# Designing a minibinder against bacterial glutaredoxin

Target, a bacterial glutaredoxin: MLFMKGTPDMPRCGFSAQTVACLRDAGAEFGAMDILPDPRIRQTLSAHSGWPTIPQLFIDGQLVGGCDIVTELHESGQLRELVKAAA

Starting design, an 81-residue minibinder: GSLEYKRATVTLPDGKRVIAMAEEEDGYKWLDLEIKDKNGRPLIAVDDIDLDDYEDIMETDPEDLVKNNPKVRAEIDKALQ

Modelled complex:
């Protein structure tokens, strides 16, 4: 599950857009939630996760990280392994 | 509207890292920042810093904005208070 600004087909922030690109390149099937229509989503999400920024990627209910962590995982090939294992 | 963006990472003298994203959509131009501590832990986001003085984000240098732009530096300092 990816919490992001906008949708995968119409991202509204470069951080969210980069994260989607990494997930697609890794062959992930993922659900996404746009946090912009309802500010309570971002507030609740960040309070629970302890992660202060958007996007936030969760795999099997566990926070993986935001844009830079997902990008690093993708560049090292680890993102492909994570999304393959969760499938 | 098609979102365009341009990314840079800057390490500050104290070891904090700033990931800067210059963005443009529908003629609107802005800068988003993600600030991390020296260990890579995210501290805060600074959203929607106006880049109205530029015609095109491809004319910008996000690294230089973080290092040398007084408005951007002031927003970083404010966020880290």
């Amino acid at each position: 599950m990816l919490f992001m600004k906008g949708t995968p087909d119409m991202p509204r922030c470069g951080f969210s857009a980069q994260t989607v690109a990494c997930l697609r390149d890794a062959g992930a099937e993922f659900g996404a939630m746009d946090i912009l229509p309802d500010p309570r989503i971002r507030q609740t999400l960040s309070a629970h996760s302890g992660w202060p920024t958007i996007p936030q990627l969760f795999i099997d209910g566990q926070l993986v990280g935001g844009c830079d962590i997902v990008t690093e995982l993708h560049e090292s090939g680890q993102l492909r392994e994570l999304v393959k294992a969760a499938a | 509207g098609s979102l365009e963006y341009k990314r840079a990472t800057v390490t500050l003298p104290d070891g904090k890292r700033v990931i800067a994203m210059a963005e443009e959509e529908d003629g609107y131009k802005w800068l988003d920042l993600e600030i991390k501590d020296k260990n890579g832990r995210p501290l805060i986001a600074v959203d929607d810093i106006d880049l109205d003085d530029y015609e095109d984000i491809m004319e910008t240098d996000p690294e230089d904005l973080v290092k040398n732009n007084p408005k951007v530096r002031a927003e970083i300092d404010k966020a880290l208070q």

The target site includes Gly14, Phe15, Ala17, Gln18, Arg42, Cys67 and Asp68 in helices, with Lys5, Met10 to Cys13 and Trp51 to Ile54 in loops. The binder meets it with strands and loops.

All structures and effects here come from computation, not experiment. Each trial makes a mutation in the incumbent, the best binder design so far, and is compared with it. A mutation is carried forward only if it improves on the incumbent.

## The surface around target Gly14 and Phe15

Q: Compared with the incumbent, does Met21Ile improve binding?

A: No, predicted binding declines. Both side chains, on strand 2, rest against target Gly14 and Phe15, but binder Tyr5 loses its contact with target Ala17. Branched isoleucine may fit this spot less easily than flexible methionine.

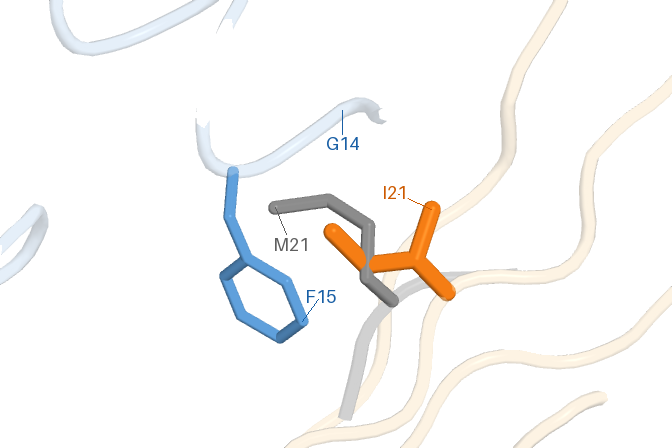
Met21Ile beside target Gly14 and Phe15, with the old side chain gray, the new one orange and target residues blue. Each close-up shows one of several predicted models, with close polar atoms joined by dashes; some don't hold up in repeat predictions, and the text doesn't count them.

Q: Is the effect of Ile19Ala on affinity enhancing, neutral or detrimental?

A: Enhancing, by prediction, and this becomes the incumbent. On strand 2, isoleucine touches target Phe15 and Asp68, while alanine touches only Phe15. Withdrawing a greasy group from a charged carboxylate may be what helps.

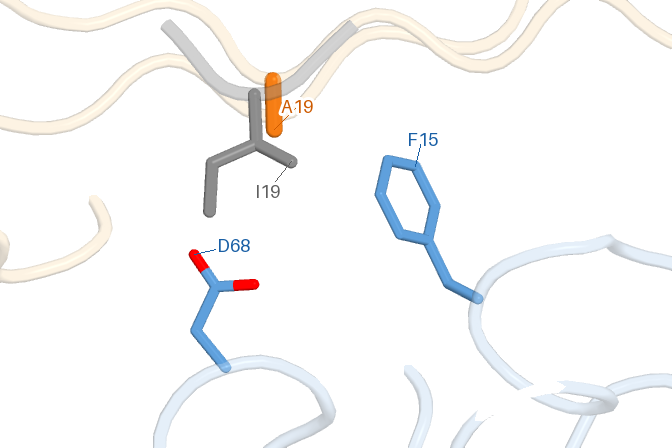
Ile19Ala with target Phe15 and Asp68.

Q: What is the verdict on Ala45Met: tighter, looser or the same binding?

A: Tighter, as modelled, so Met45 is carried forward. Alanine on strand 4 only grazes target Arg42 and Thr53. Methionine reaches target Phe15, Thr53 and Ile54, probably filling nonpolar space that a methyl group leaves empty.

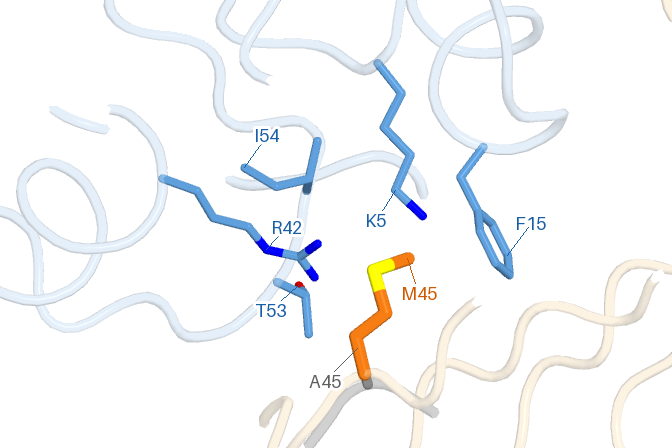
Ala45Met among target Phe15, Arg42, Thr53 and Ile54.

Q: Does Tyr5Ile favour or disfavour binding?

A: It is predicted to disfavour binding strongly. Tyrosine on strand 1 covers target Gly14 and Ala17, whereas isoleucine reaches only Gly14. Binder Leu3 also leaves target Arg12, and binder Arg7 loses its salt bridge to target Asp68. A flat ring plausibly suits the surface these small helix residues leave open.

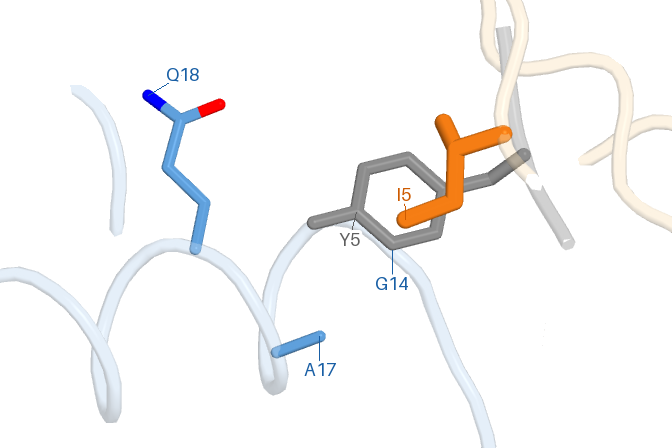
Tyr5Ile against target Gly14, Ala17 and Gln18.

## The target loop at Pro52 and Thr53

Q: Is Leu43Ile a gain, a loss or neutral for binding?

A: Neutral, in the prediction, so leucine stays. Either side chain on strand 4 merely brushes target Pro52, which suggests that neither contributes much.

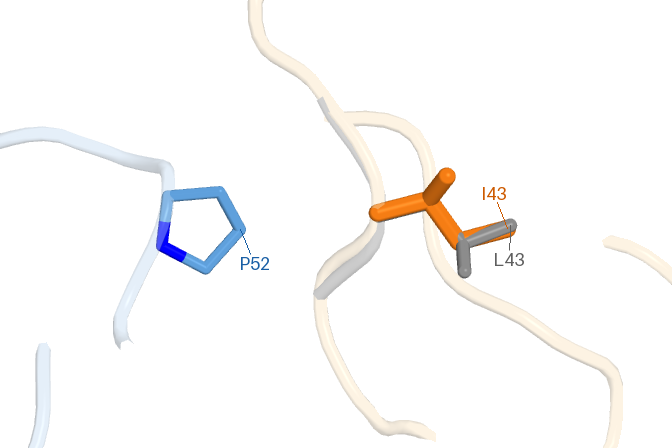
Leu43Ile near target Pro52.

Q: Is Glu34Tyr worse at binding than the incumbent?

A: Yes, it is computed to be far worse. Glutamate on strand 3 contacts target Phe15 and Thr53, hydrogen bonds to Thr53, and sits near the like charge of target Asp68. Tyrosine removes that charge, adds contact with target Cys67 and hydrogen bonds to the backbone of target Ile54 instead. These contacts look helpful and do not explain the result, though the ring may be too bulky.

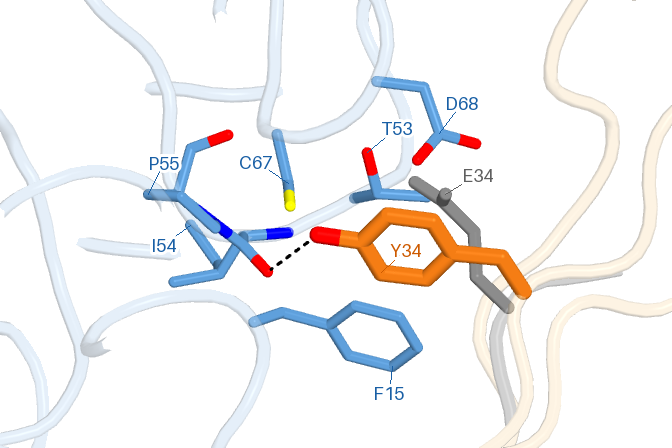
Glu34Tyr amid target Phe15, Thr53, Ile54, Cys67 and Asp68.

## Target Lys5 and the stretch from Cys13 to Gln18

Q: Does Asp32Glu bind better than the incumbent?

A: No, binding is expected to decline. Aspartate on strand 3 hardly meets the target in this model, while glutamate forms a salt bridge with target Lys5 and lies against Cys13 and Phe15. Binder Leu3, however, loses target Arg12. The extra length may push the surrounding interface out of place.

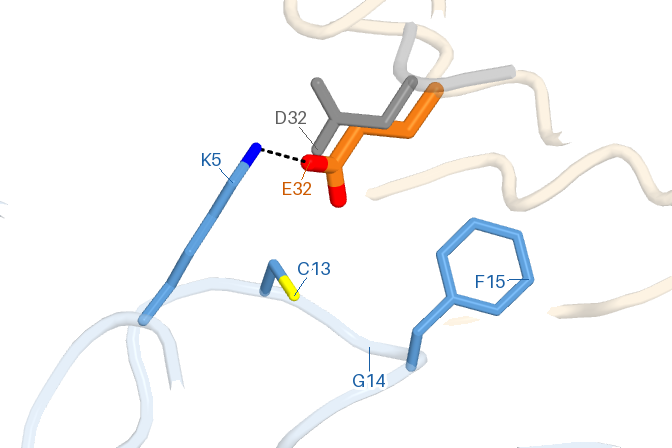
Asp32Glu with target Lys5, Cys13 and Phe15.

Q: How should Met21Trp be classified for affinity: enhancing, neutral or detrimental?

A: Highly detrimental, as computed. Tryptophan keeps methionine's contacts with target Gly14 and Phe15 and adds Gln18, so contacts alone give no explanation. Together with Met21Ile, this suggests that the position prefers a slim, flexible chain.

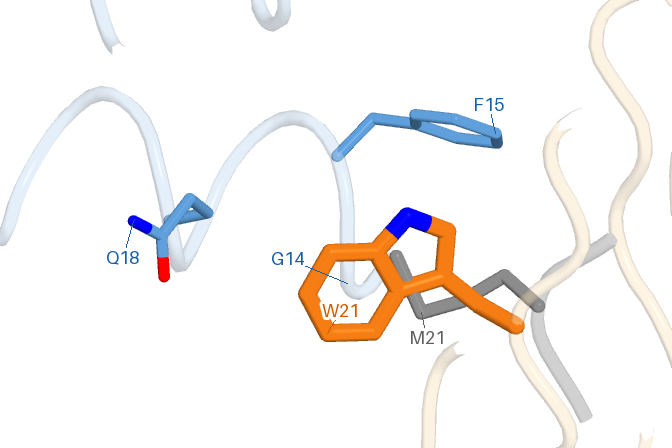
Met21Trp beside target Gly14, Phe15 and Gln18.

Q: Does Tyr5Gln make binding tighter, looser or the same?

A: Much looser, by prediction. Glutamine only skims target Gly14 and Ala17, where tyrosine lies snugly, and binder Leu3 loses target Arg12 and Cys13, although binder Asp32 gains Phe15. As with isoleucine, the missing ring is the likely cause.

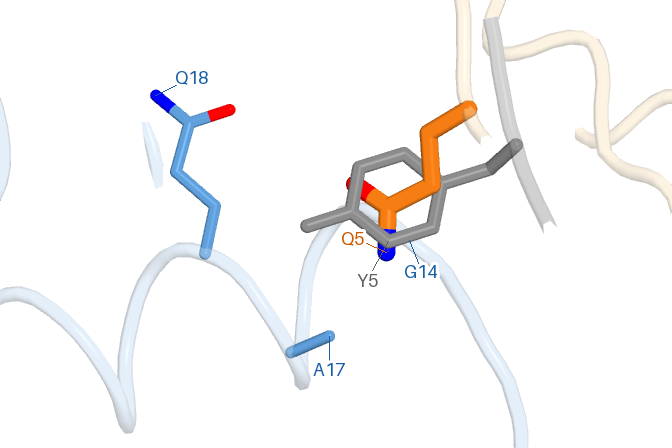
Tyr5Gln near target Gly14, Ala17 and Gln18.

## The target's charged residues and Trp51 loop

Q: Is binding favoured or disfavoured by Asp47Asn?

A: Heavily disfavoured, in the model. This loop aspartate forms salt bridges with target Lys5 and Arg42. Asparagine, similar in shape but uncharged, retains only a glancing contact with Lys5, which points to charge as the requirement. Binder Met45 also loses target Ile54, while binder Tyr5 gains Gln18.

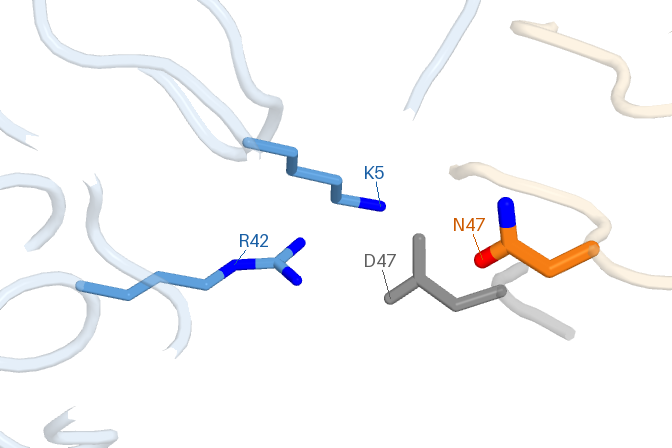
Asp47Asn facing target Lys5 and Arg42.

Q: Which label fits binding by Pro42Thr: gain, loss or neutral?

A: A predicted loss. Both loop residues sit against target Trp51 and Pro52, and binder Asp32 and Lys36 even gain packing with target Phe15 and Asp68, respectively. The contacts leave the loss unexplained, but proline's rigidity may help shape the loop.

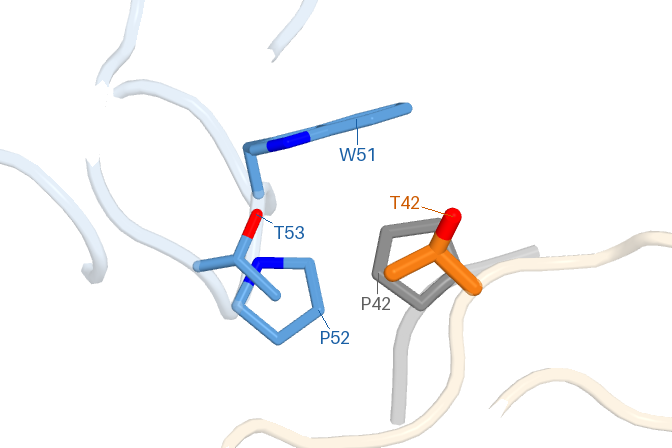
Pro42Thr beside target Trp51, Pro52 and Thr53.

Q: Does Arg7Ile bind worse than the incumbent?

A: Yes, far worse, as modelled. This strand 1 position trades a salt bridge with target Asp68 for contact with target Phe15, which binder Asp32 now meets too. Binder Leu3 and Met45 lose target Arg12 and Ile54, respectively. Nonpolar contact seems a poor replacement for this charge pair.

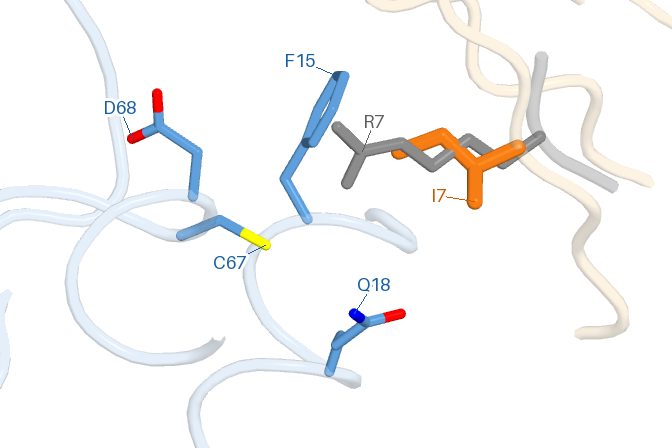
Arg7Ile with target Phe15 and Asp68.

Q: Does Glu34Ile improve binding over the incumbent?

A: Yes, predicted binding improves, and Ile34 joins Ala19 and Met45 in the incumbent. Isoleucine gives up the hydrogen bond to target Thr53 but still rests on Thr53 and Phe15, and binder Arg7 gains contact with Phe15. The likely benefit is relief from repulsion by target Asp68 without tyrosine's bulk.

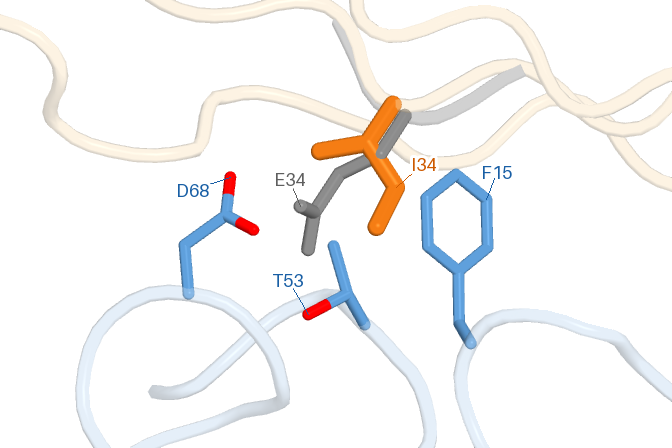
Glu34Ile among target Phe15, Thr53 and Asp68.

Q: Is Asp47Lys enhancing, neutral or detrimental to affinity?

A: It is predicted to be severely detrimental. The salt bridges to target Lys5 and Arg42 give way to like charges close together, which presumably repel. Other contacts shift too: binder Tyr5 gains a hydrogen bond to target Gln18, while binder Leu3, Arg7 and Glu23 each lose some packing.

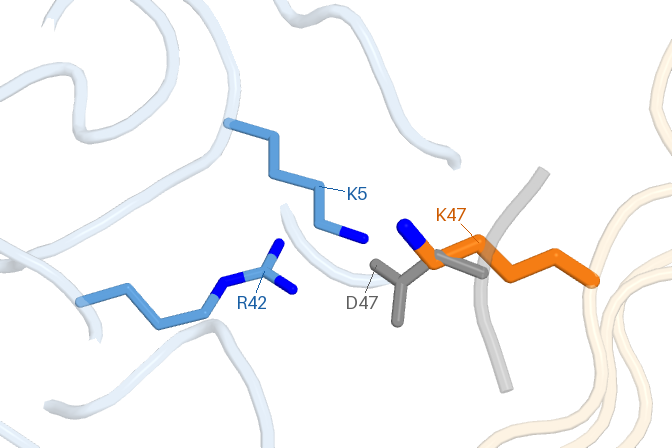
Asp47Lys facing target Lys5 and Arg42.

## Between target Lys5, Phe15 and Ile54

Q: What is the verdict on Met45Thr: tighter, looser or unchanged binding?

A: Far looser, as computed. Threonine keeps contact with target Thr53 and hydrogen bonds to target Arg42, but no longer packs against Phe15 or Ile54. Binder Asp32 also loses the salt bridge it now makes with target Lys5. As the comparison with alanine suggests, nonpolar reach appears to matter here.

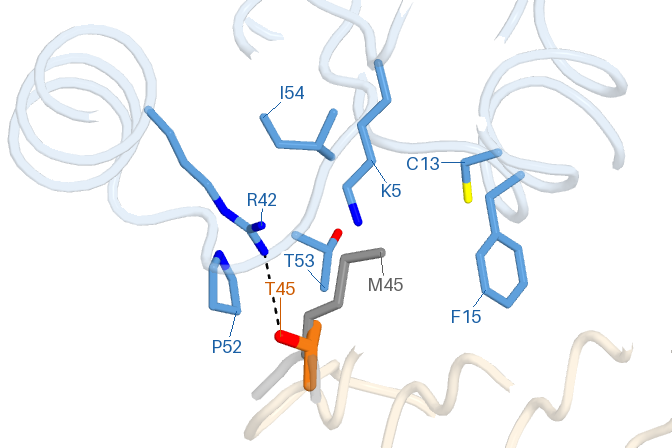
Met45Thr amid target Phe15, Arg42, Thr53 and Ile54.

Q: Does Asp32Trp favour or disfavour binding?

A: It greatly disfavours predicted binding. Aspartate pairs with target Lys5 and touches Phe15. Tryptophan lies against target Lys5, Cys13 and Phe15 but cannot form the salt bridge. As with glutamate, binder Leu3 loses target Arg12, suggesting little room for a larger residue.

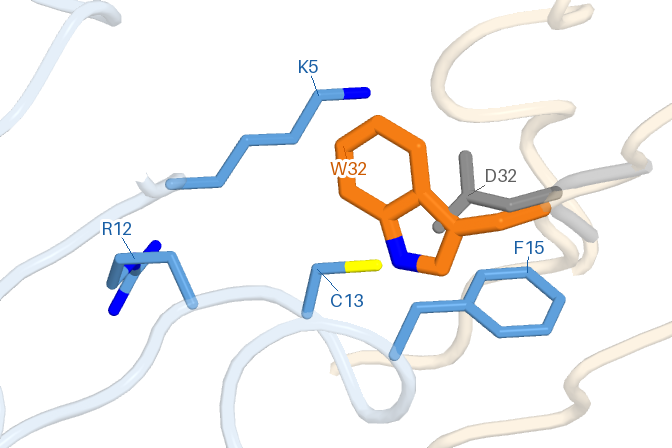
Asp32Trp with target Lys5, Arg12, Cys13 and Phe15.

## The target loops at Trp51 and Arg12

Q: For binding, is Pro42Phe a gain, a loss or neutral?

A: A modelled loss. Phenylalanine keeps proline's contacts with target Trp51 and Pro52 and extends to Asp68 and Ile69. Binder Lys36 loses its salt bridge with Asp68, perhaps displaced by the ring, and the loop may again miss proline's stiffness.

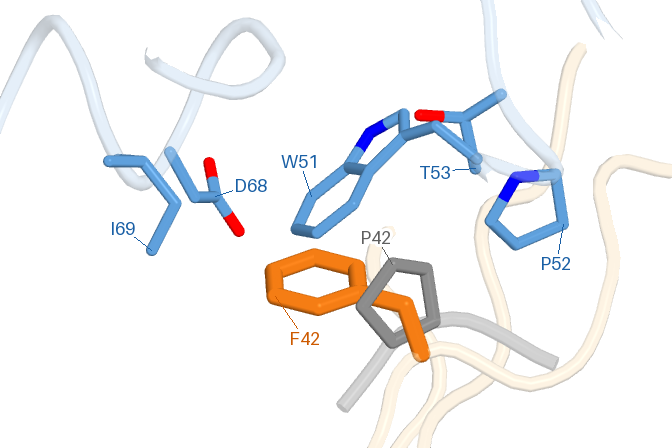
Pro42Phe near target Trp51, Pro52, Asp68 and Ile69.

Q: Is Glu25Asp worse at binding than the incumbent?

A: No, they are predicted to be comparable, and glutamate stays. Either acid on strand 2 forms a salt bridge with target Arg12, whose long side chain can probably adjust to the difference in reach.

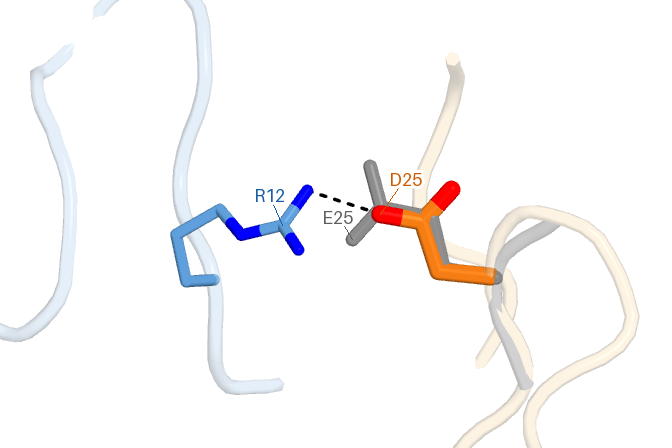
Glu25Asp facing target Arg12.

Q: Against the incumbent, does Pro42Ile improve binding?

A: No, computed binding declines. Isoleucine adds target Thr53 to proline's contacts with Trp51 and Pro52, but binder Met45 loses target Ile54. Polar, aromatic and aliphatic replacements all fall short, consistent with a role for proline's backbone constraint.

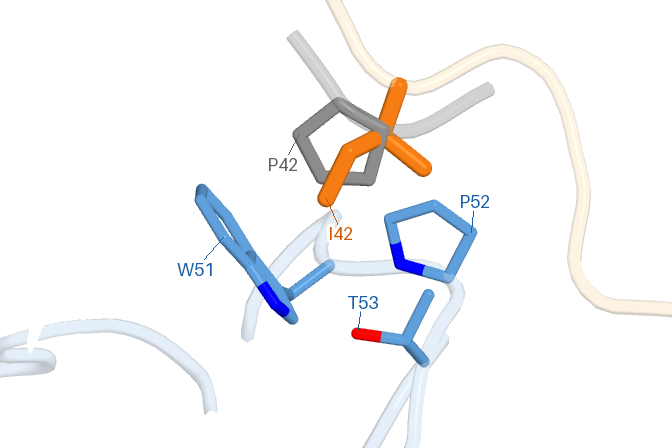
Pro42Ile beside target Trp51, Pro52 and Thr53.

## The whole interface

The best design carries Ile19Ala, Glu34Ile and Ala45Met. It is predicted to bind far better than the starting design, and its interface is modelled with confidence.

Final design: GSLEYKRATVTLPDGKRVAAMAEEEDGYKWLDLIIKDKNGRPLIMVDDIDLDDYEDIMETDPEDLVKNNPKVRAEIDKALQ

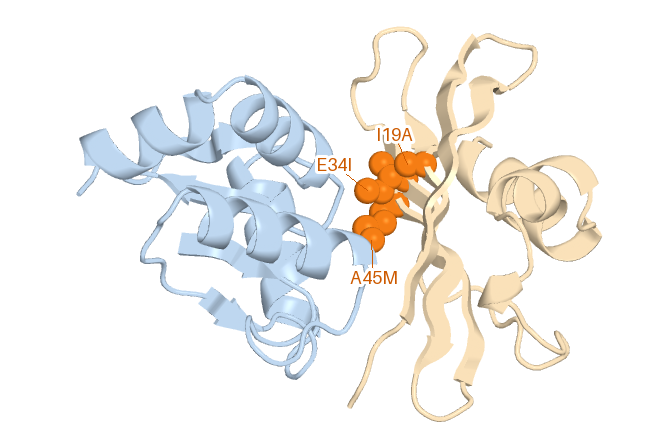
The final complex, with the target pale blue, the binder pale orange and side chains that differ from the start as orange spheres.

The predictions favour a well-fitted nonpolar patch around target Phe15, Thr53 and Ile54. On the binder, that means small Ala19, compact Ile34, and long, flexible Met21 and Met45. They also favour binder Tyr5's aromatic ring over target Gly14 and Ala17, and binder Pro42 against target Trp51 and Pro52.

Around this patch, they favour complementary charges: binder Asp47 for target Lys5 and Arg42, the binder's short Asp32 for target Lys5, and binder Arg7, probably helped by Lys36, for target Asp68. Binder position 25 accepts either acid, and position 43 either leucine or isoleucine.

They argue against removing or reversing the charge at binder position 47, losing it at 7, placing large rings at 21, 32 or 34, shortening 45, or replacing Tyr5 or Pro42. Extra contacts alone often bring no predicted benefit, so size, shape and charge all need to suit the spot.